# Designing a nanobody against an archaeal thioredoxin-like protein

The target is a thioredoxin-like fold domain-containing protein from unclassified Candidatus Bathyarchaeota.

Target sequence, possibly a single domain: MIKIEYFHNPVCPYCPAAKRLLTKVIEGLNDIKLIDVNTYTEEGITRGTSLNLMAVPAIAINGVVKLTGWPFEAEDLLAYIDEAREK

Starting nanobody, numbered sequentially along the chain: QVQLQESGGGLVQAGGSLRLSCAASGTIANINSMGWYRQAPGKERELVASILSNGIPFYADSVKGRFTISRDNAKNTVYLQMNSLKPEDTAVYYCAVSRRLFLRTVSSVAYWGQGTQVTVSS

A model of the two together, with the target as the first chain:
């Protein structure tokens, strides 16, 4: 099971586009747990701070930030998932 | 072991179209992506297009807008529709399958087809 944390907030103009891309990429993958992290919540701010997150949208995979700031490429997400499957 | 059966190559005039097919059989569990590479004489084998089991396609920049990859999961078959063909598309086209989601390099490929010649005359 690969944990993907998607970091966003309500004022982020590119976060909806990032979410759409992420959802499309992981469609049909049965080893993904997707967690929305809203950085405008106490829990979300705490989690982002613990990862030294500097911008949204951002993607962390198994607790490691892989992408920050839009745009993202589907190819990079897939490559990071392949990496996570191999440990 | 996986067997790949390719078809659809041939000779065509520039501006024409061809449709390639590749059917996979055998121990095909854990195949996550299928695609096509090509190799022109004196050049390295390069990715043309790939497609995931969920239908997400990827294309080399040189073929975007002209080629369309598609997949029939029930038949474990991948198709490459090649339109607006150019002489620089002339190559041996190889079907490829991988356990990886993203096919980037030849080292990612688990099994290769025998190849089918595509020749585009001007």
């Amino acid at each position: 099971m690969i944990k993907i944390e998607y970091f966003h907030n309500p004022v982020c103009p590119y976060c909806p586009a990032a979410k759409r891309l992420l959802t499309k990429v992981i469609e049909g993958l049965n080893d993904i747990k997707l967690i929305d992290v809203n950085t405008y919540t106490e829990e979300g701010i705490t989690r982002g701070t613990s990862l030294n997150l500097m911008a949204v949208p951002a993607i962390a995979i198994n607790g490691v930030v892989k992408l920050t700031g839009w745009p993202f490429e589907a190819e990079d997400l897939l490559a990071y998932i392949d990496e996570a499957r191999e440990k | 072991q996986v067997q790949l059966q390719e078809s659809g190559g041939g000779l065509v005039q520039a501006g024409g179209s061809l449709r390639l097919s590749c059917a996979a059989s055998g121990t095909i569990a854990n195949i996550n992506s299928m695609g096509w590479y090509r190799q022109a004489p004196g050049k390295e084998r390069e990715l043309v297009a790939s497609i995931l089991s969920n239908g997400i396609p990827f294309y080399a920049d040189s073929v975007k807008g002209r080629f369309t990859i598609s997949r029939d999961n029930a038949k474990n078959t991948v198709y490459l529709q090649m339109n607006s063909l150019k002489p620089e598309d002339t190559a041996v086209y190889y079907c490829a399958v991988s356990r990886r989601l993203f096919l980037r390099t030849v080292s990612s490929v688990a099994y290769w087809g025998q190849g089918t010649q595509v020749t585009v005359s001007s």

All structures and affinity changes described here are computed predictions, with no measurements behind them.

## Candidate 1: L101E

The CDR3 mutation L101E decreases predicted affinity. The nanobody's Leu101 packs against target Leu29, Leu78, Ile81 and Asp82, and its backbone hydrogen-bonds to Asp82. With glutamate, no reliable binding geometry emerges, probably because a negative charge is unwelcome among hydrophobic side chains and beside an aspartate. The starting sequence remains the working design.

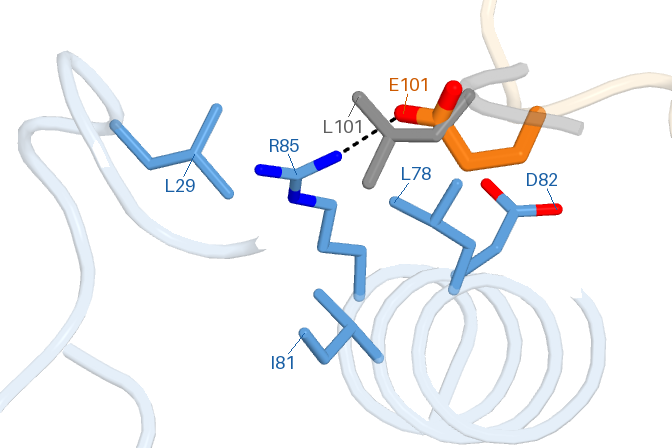
L101E beside target Leu29, Leu78, Ile81, Asp82 and Arg85, with the old side chain gray, the new one orange and target residues blue. Here and below, any dashes link polar atoms that lie close in one sampled model; the text counts only contacts that most of the models share.

## Candidate 2: I28L, F102R and S108D

Together, I28L, F102R and S108D increase predicted affinity. Positions 28 (CDR1) and 108 (CDR3) make no lasting target contact before or after. In CDR3, Arg102 keeps phenylalanine's packing against target Glu75 and backbone hydrogen bond to Asp82, adding contact with Leu78 and Ala79 and a salt bridge to Glu75. Meanwhile, the nanobody's Arg100 loses its salt bridge to Asp82.

Arginine plausibly suits this acidic helix, but no mutation can be credited individually. All three enter the working design.

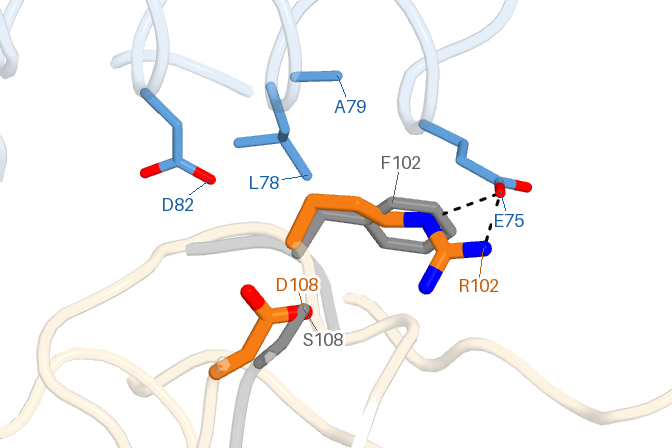
F102R and S108D, shown with target Glu75, Leu78, Ala79 and Asp82.

## Candidate 3: I56Y

Predicted affinity increases with I56Y in CDR2. Isoleucine touches target Lys24 and Val25, while tyrosine also reaches Leu21 and Ala74, suggesting that its ring better covers the patch between two helices. Elsewhere, the nanobody's Asn32 gains a hydrogen bond to target Arg85, Asn54 packs against Glu27, and Arg100 recovers its salt bridge to Asp82. Tyr56 is carried forward.

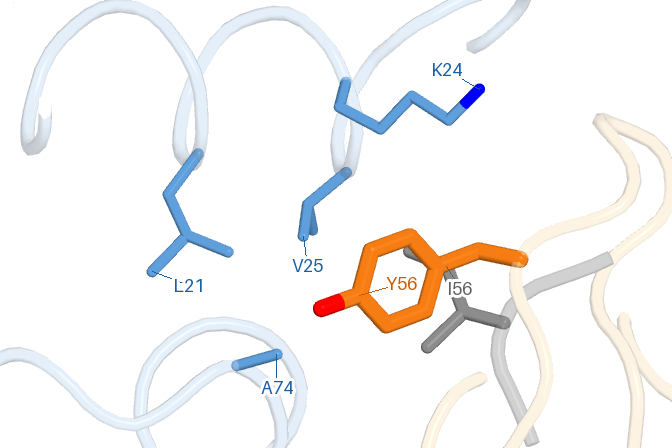
I56Y beside target Leu21, Lys24, Val25 and Ala74.

## Candidate 4: F58I

F58I, also in CDR2, brings a large increase in predicted affinity. In the working design, Phe58 rests on target Ala74 and Leu78, whereas isoleucine contacts Glu75 instead. That exchange does not itself explain the gain, though a compact side chain may let the loop settle more comfortably. Ile58 joins the working design.

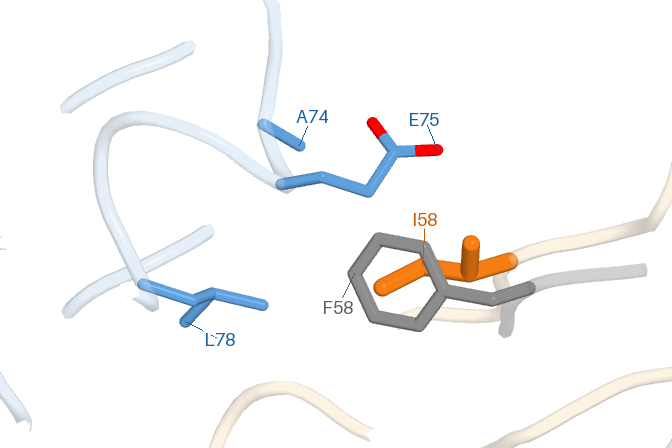
F58I beside target Ala74, Glu75 and Leu78.

## Candidate 5: Y56W

Enlarging the ring with Y56W decreases predicted affinity. Tryptophan touches the same target residues as tyrosine (Leu21, Lys24, Val25 and Ala74), and the nanobody's Arg102 even gains a salt bridge to target Asp76. The contacts leave the decrease unexplained, although the bulkier ring may fit less well. Tyr56 stays.

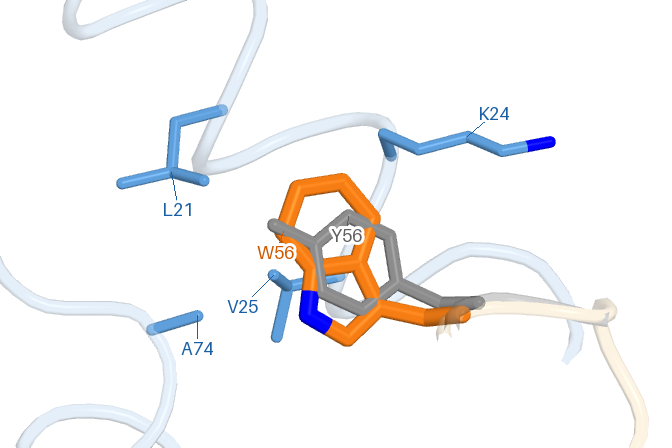
Y56W beside target Leu21, Lys24, Val25 and Ala74.

## Candidate 6: Y56V

With Y56V, predicted affinity decreases. Valine retains contact with target Lys24 but loses Leu21, Val25 and Ala74. Like the original isoleucine, it appears too short to span the patch, so hydrophobicity alone seems insufficient. The working design keeps tyrosine.

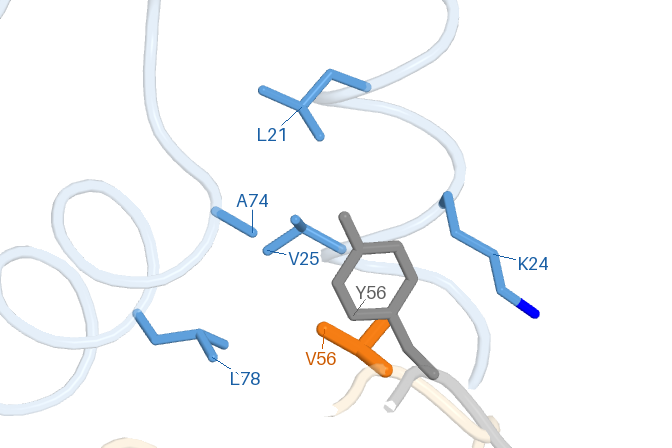
Y56V with target Leu21, Lys24, Val25, Ala74 and Leu78.

## Candidate 7: R102Y

The CDR3 mutation R102Y decreases predicted affinity. Both side chains pack against target Glu75, Leu78 and Ala79, and the backbone hydrogen bond to Asp82 persists. Arg102 no longer shows its Glu75 salt bridge in the working design, so any advantage may come from broader attraction to the acidic surface. Arginine is retained.

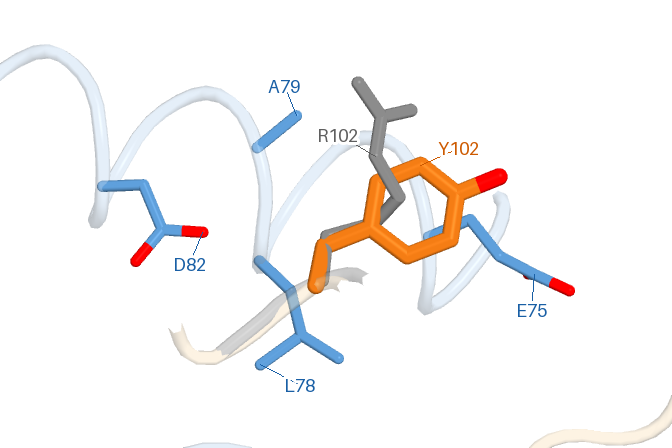
R102Y beside target Glu75, Leu78, Ala79 and Asp82.

## Candidate 8: Y56R, I58K and R100E

Predicted affinity decreases sharply when Y56R, I58K and R100E are combined, and the nanobody can no longer be placed with confidence. Charges replace Tyr56 on its largely hydrophobic patch and Ile58 beside target Glu75. In CDR3, Arg100 had formed salt bridges with target Asp82 and Glu86, which glutamate would be expected to repel. The individual effects cannot be separated, and none of the mutations is kept.

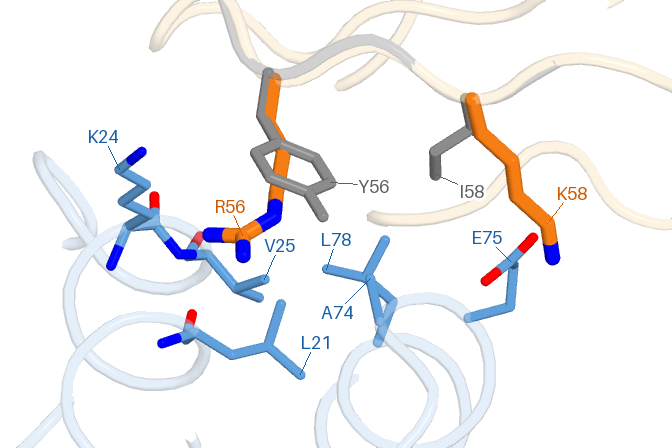
Y56R and I58K laid onto the working design's pose, near target Leu21, Lys24, Val25, Ala74, Glu75 and Leu78.

## Candidate 9: N54S, I58V and R102K

The conservative mutations N54S, I58V and R102K together cause a large decrease in predicted affinity. In CDR2, Asn54 hydrogen-bonds to the target backbone at Lys24, Val25 and Glu27; the shorter serine only packs against Glu27. Val58 and Lys102 preserve their predecessors' contacts, but the nanobody's Leu52 loses contact with target Leu78. The missing hydrogen bonds are a plausible cause, though not an isolated one. The working design is unchanged.

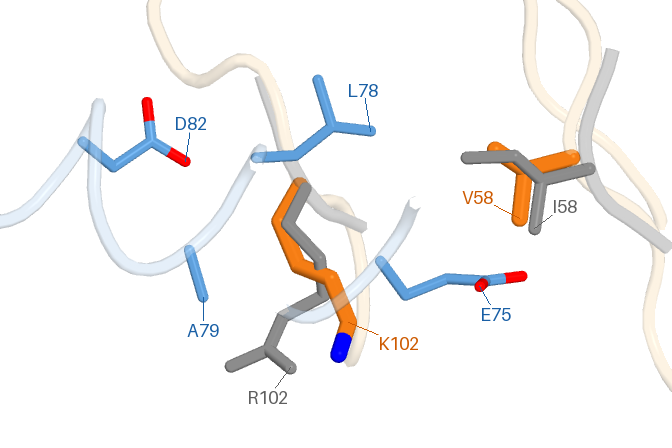
R102K and I58V with target Glu75, Leu78, Ala79 and Asp82.

## Candidate 10: I58R

Introducing I58R decreases predicted affinity. Arginine keeps the packing against target Glu75 and adds a salt bridge to it, but the nanobody's Leu52 loses target Leu78, and Tyr56 loses target Leu21. The long side chain seems to gain its ion pair at the expense of neighboring hydrophobic packing. Ile58 stays.

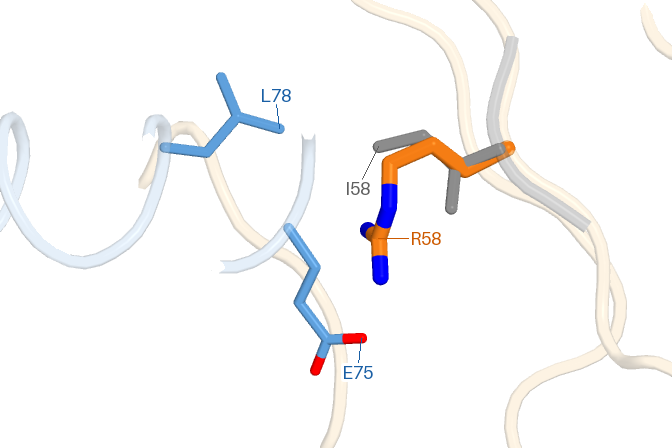
I58R beside target Glu75 and Leu78.

## Candidate 11: R102N

A steep decrease in predicted affinity follows R102N. Asparagine still touches target Leu78 and Ala79 and keeps the backbone hydrogen bond to Asp82, but trades packing on Glu75 for a hydrogen bond to its backbone. The nanobody's Arg104 gains contact with Glu75 and a salt bridge to Asp76. These additions apparently cannot replace arginine's length and charge at position 102, and the mutation is discarded.

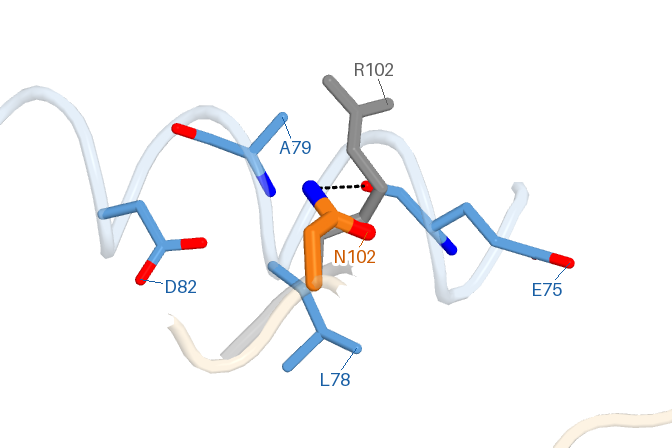
R102N beside target Glu75, Leu78, Ala79 and Asp82.

## Candidate 12: L52R, N54L and L101P

Combining L52R, N54L and L101P greatly decreases predicted affinity and leaves no dependable model of the complex. Arginine puts a charge where CDR2's Leu52 meets target Leu78, and leucine cannot form Asn54's side-chain hydrogen bonds. Proline lacks the backbone NH with which Leu101 presumably binds target Asp82. Any of these could contribute, and the working design takes none.

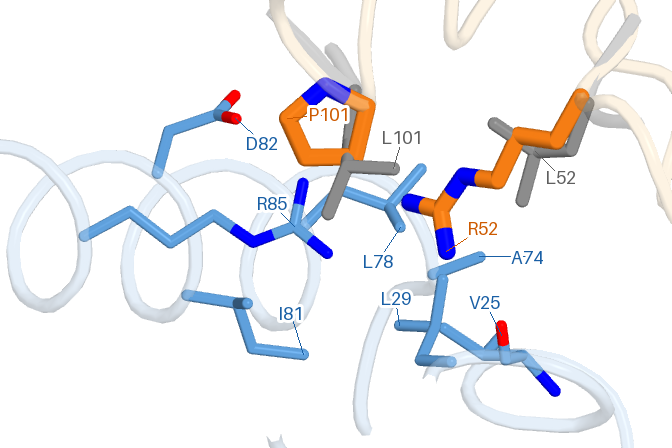
L101P and L52R laid onto the working design's pose, near target Val25, Leu29, Leu78, Ile81 and Asp82.

## Candidate 13: L52F, Y56N and R100D

With L52F, Y56N and R100D, predicted affinity decreases markedly and the binding mode becomes uncertain. Phenylalanine may crowd target Leu78, asparagine lacks Tyr56's broad packing surface, and aspartate would face the like charges of target Asp82 and Glu86. These remain inferences about a joint change, which is not carried forward.

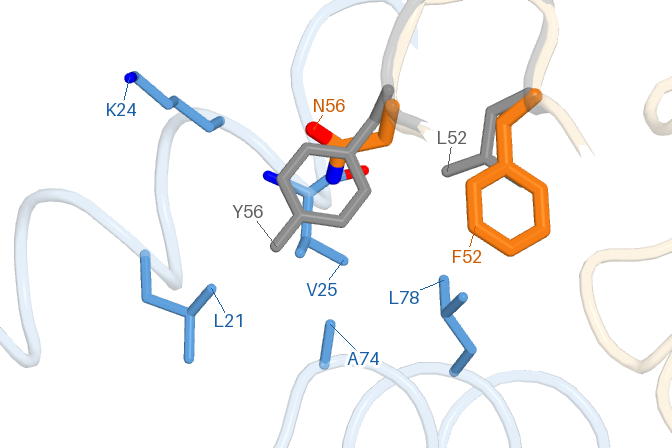
Y56N and L52F laid onto the working design's pose, near target Leu21, Lys24, Val25, Ala74 and Leu78.

## Candidate 14: Y56F

Y56F leaves predicted affinity essentially unchanged. Phenylalanine reproduces tyrosine's contacts with target Leu21, Lys24, Val25 and Ala74, suggesting that the six-membered ring matters and the hydroxyl contributes little. With no clear gain, Tyr56 remains.

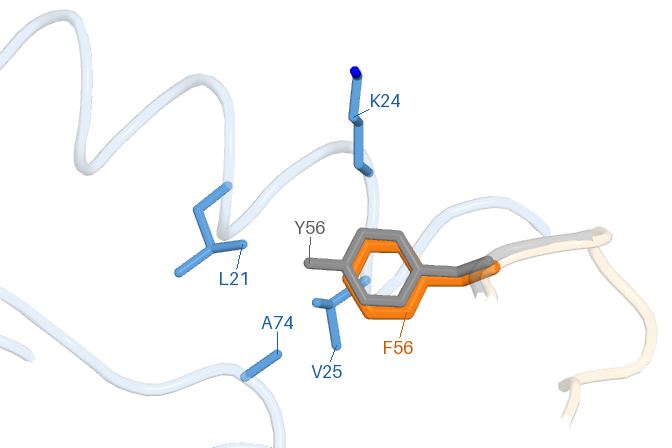
Y56F beside target Leu21, Lys24, Val25 and Ala74.

## Candidate 15: R102M

Predicted affinity decreases with R102M. Methionine preserves the packing against target Glu75, Leu78 and Ala79 and the backbone hydrogen bond to Asp82, while the nanobody's Arg104 gains a salt bridge to Asp76. As with tyrosine, the contacts reveal no loss, which points tentatively to the missing charge. Arg102 is kept.

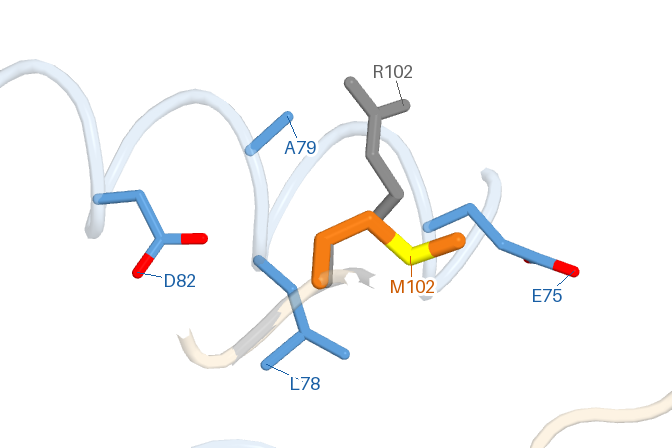
R102M beside target Glu75, Leu78, Ala79 and Asp82.

## Candidate 16: L101M

The mutation L101M decreases predicted affinity. Like leucine in the working design, methionine touches target Leu29, Leu78, Ile81 and Arg85 and hydrogen-bonds through its backbone to Asp82, but it no longer packs against Asp82. Leucine's branched shape probably fills this site better, and it stays.

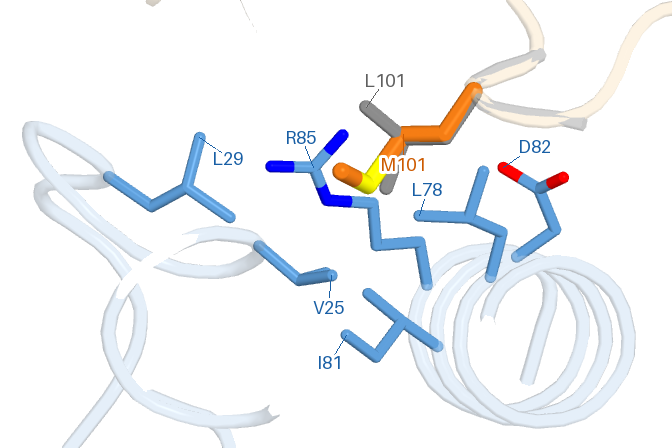
L101M with target Val25, Leu29, Leu78, Ile81, Asp82 and Arg85.

## What the target favors

Candidate 4 is the best design overall. It carries I28L, I56Y, F58I, F102R and S108D, with a confidently modelled interface and much higher predicted affinity than the starting nanobody.

Final sequence: QVQLQESGGGLVQAGGSLRLSCAASGTLANINSMGWYRQAPGKERELVASILSNGYPIYADSVKGRFTISRDNAKNTVYLQMNSLKPEDTAVYYCAVSRRLRLRTVSDVAYWGQGTQVTVSS

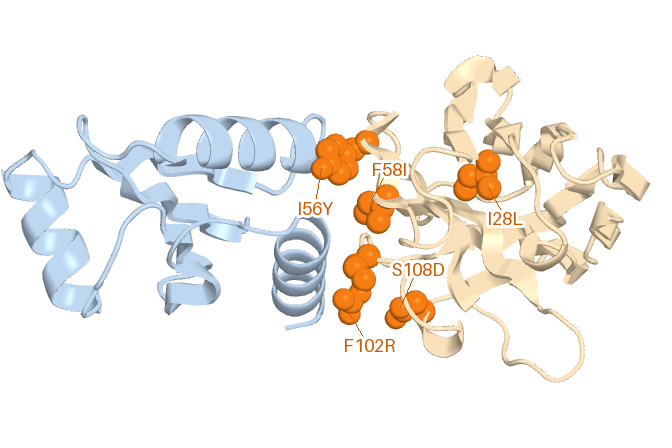
The final complex, with the target pale blue, the nanobody pale orange and side chains that differ from the start as orange spheres.

The predictions favor closely fitted hydrophobic side chains: leucine at nanobody position 101 against target Leu29, Leu78 and Ile81; tyrosine or phenylalanine at 56 across Leu21, Lys24, Val25 and Ala74; and isoleucine at 58 beside Glu75. Along the acidic helix, they favor arginine at 102 over tyrosine, methionine or asparagine.

The modelled interface also uses Arg100 against target Asp82 and Glu86, Asn54 against the backbone of Lys24, Val25 and Glu27, Leu52 against Leu78, and Asn32 against Arg85, although none of these nanobody residues is tested alone. Backbone hydrogen bonds from positions 101 and 102 to target Asp82 anchor CDR3.

The predictions argue against a negative charge at 101 and probably at 100, against tryptophan or a short side chain at 56, and against phenylalanine or arginine at 58, where even a new salt bridge does not appear to repay the loss of nearby packing.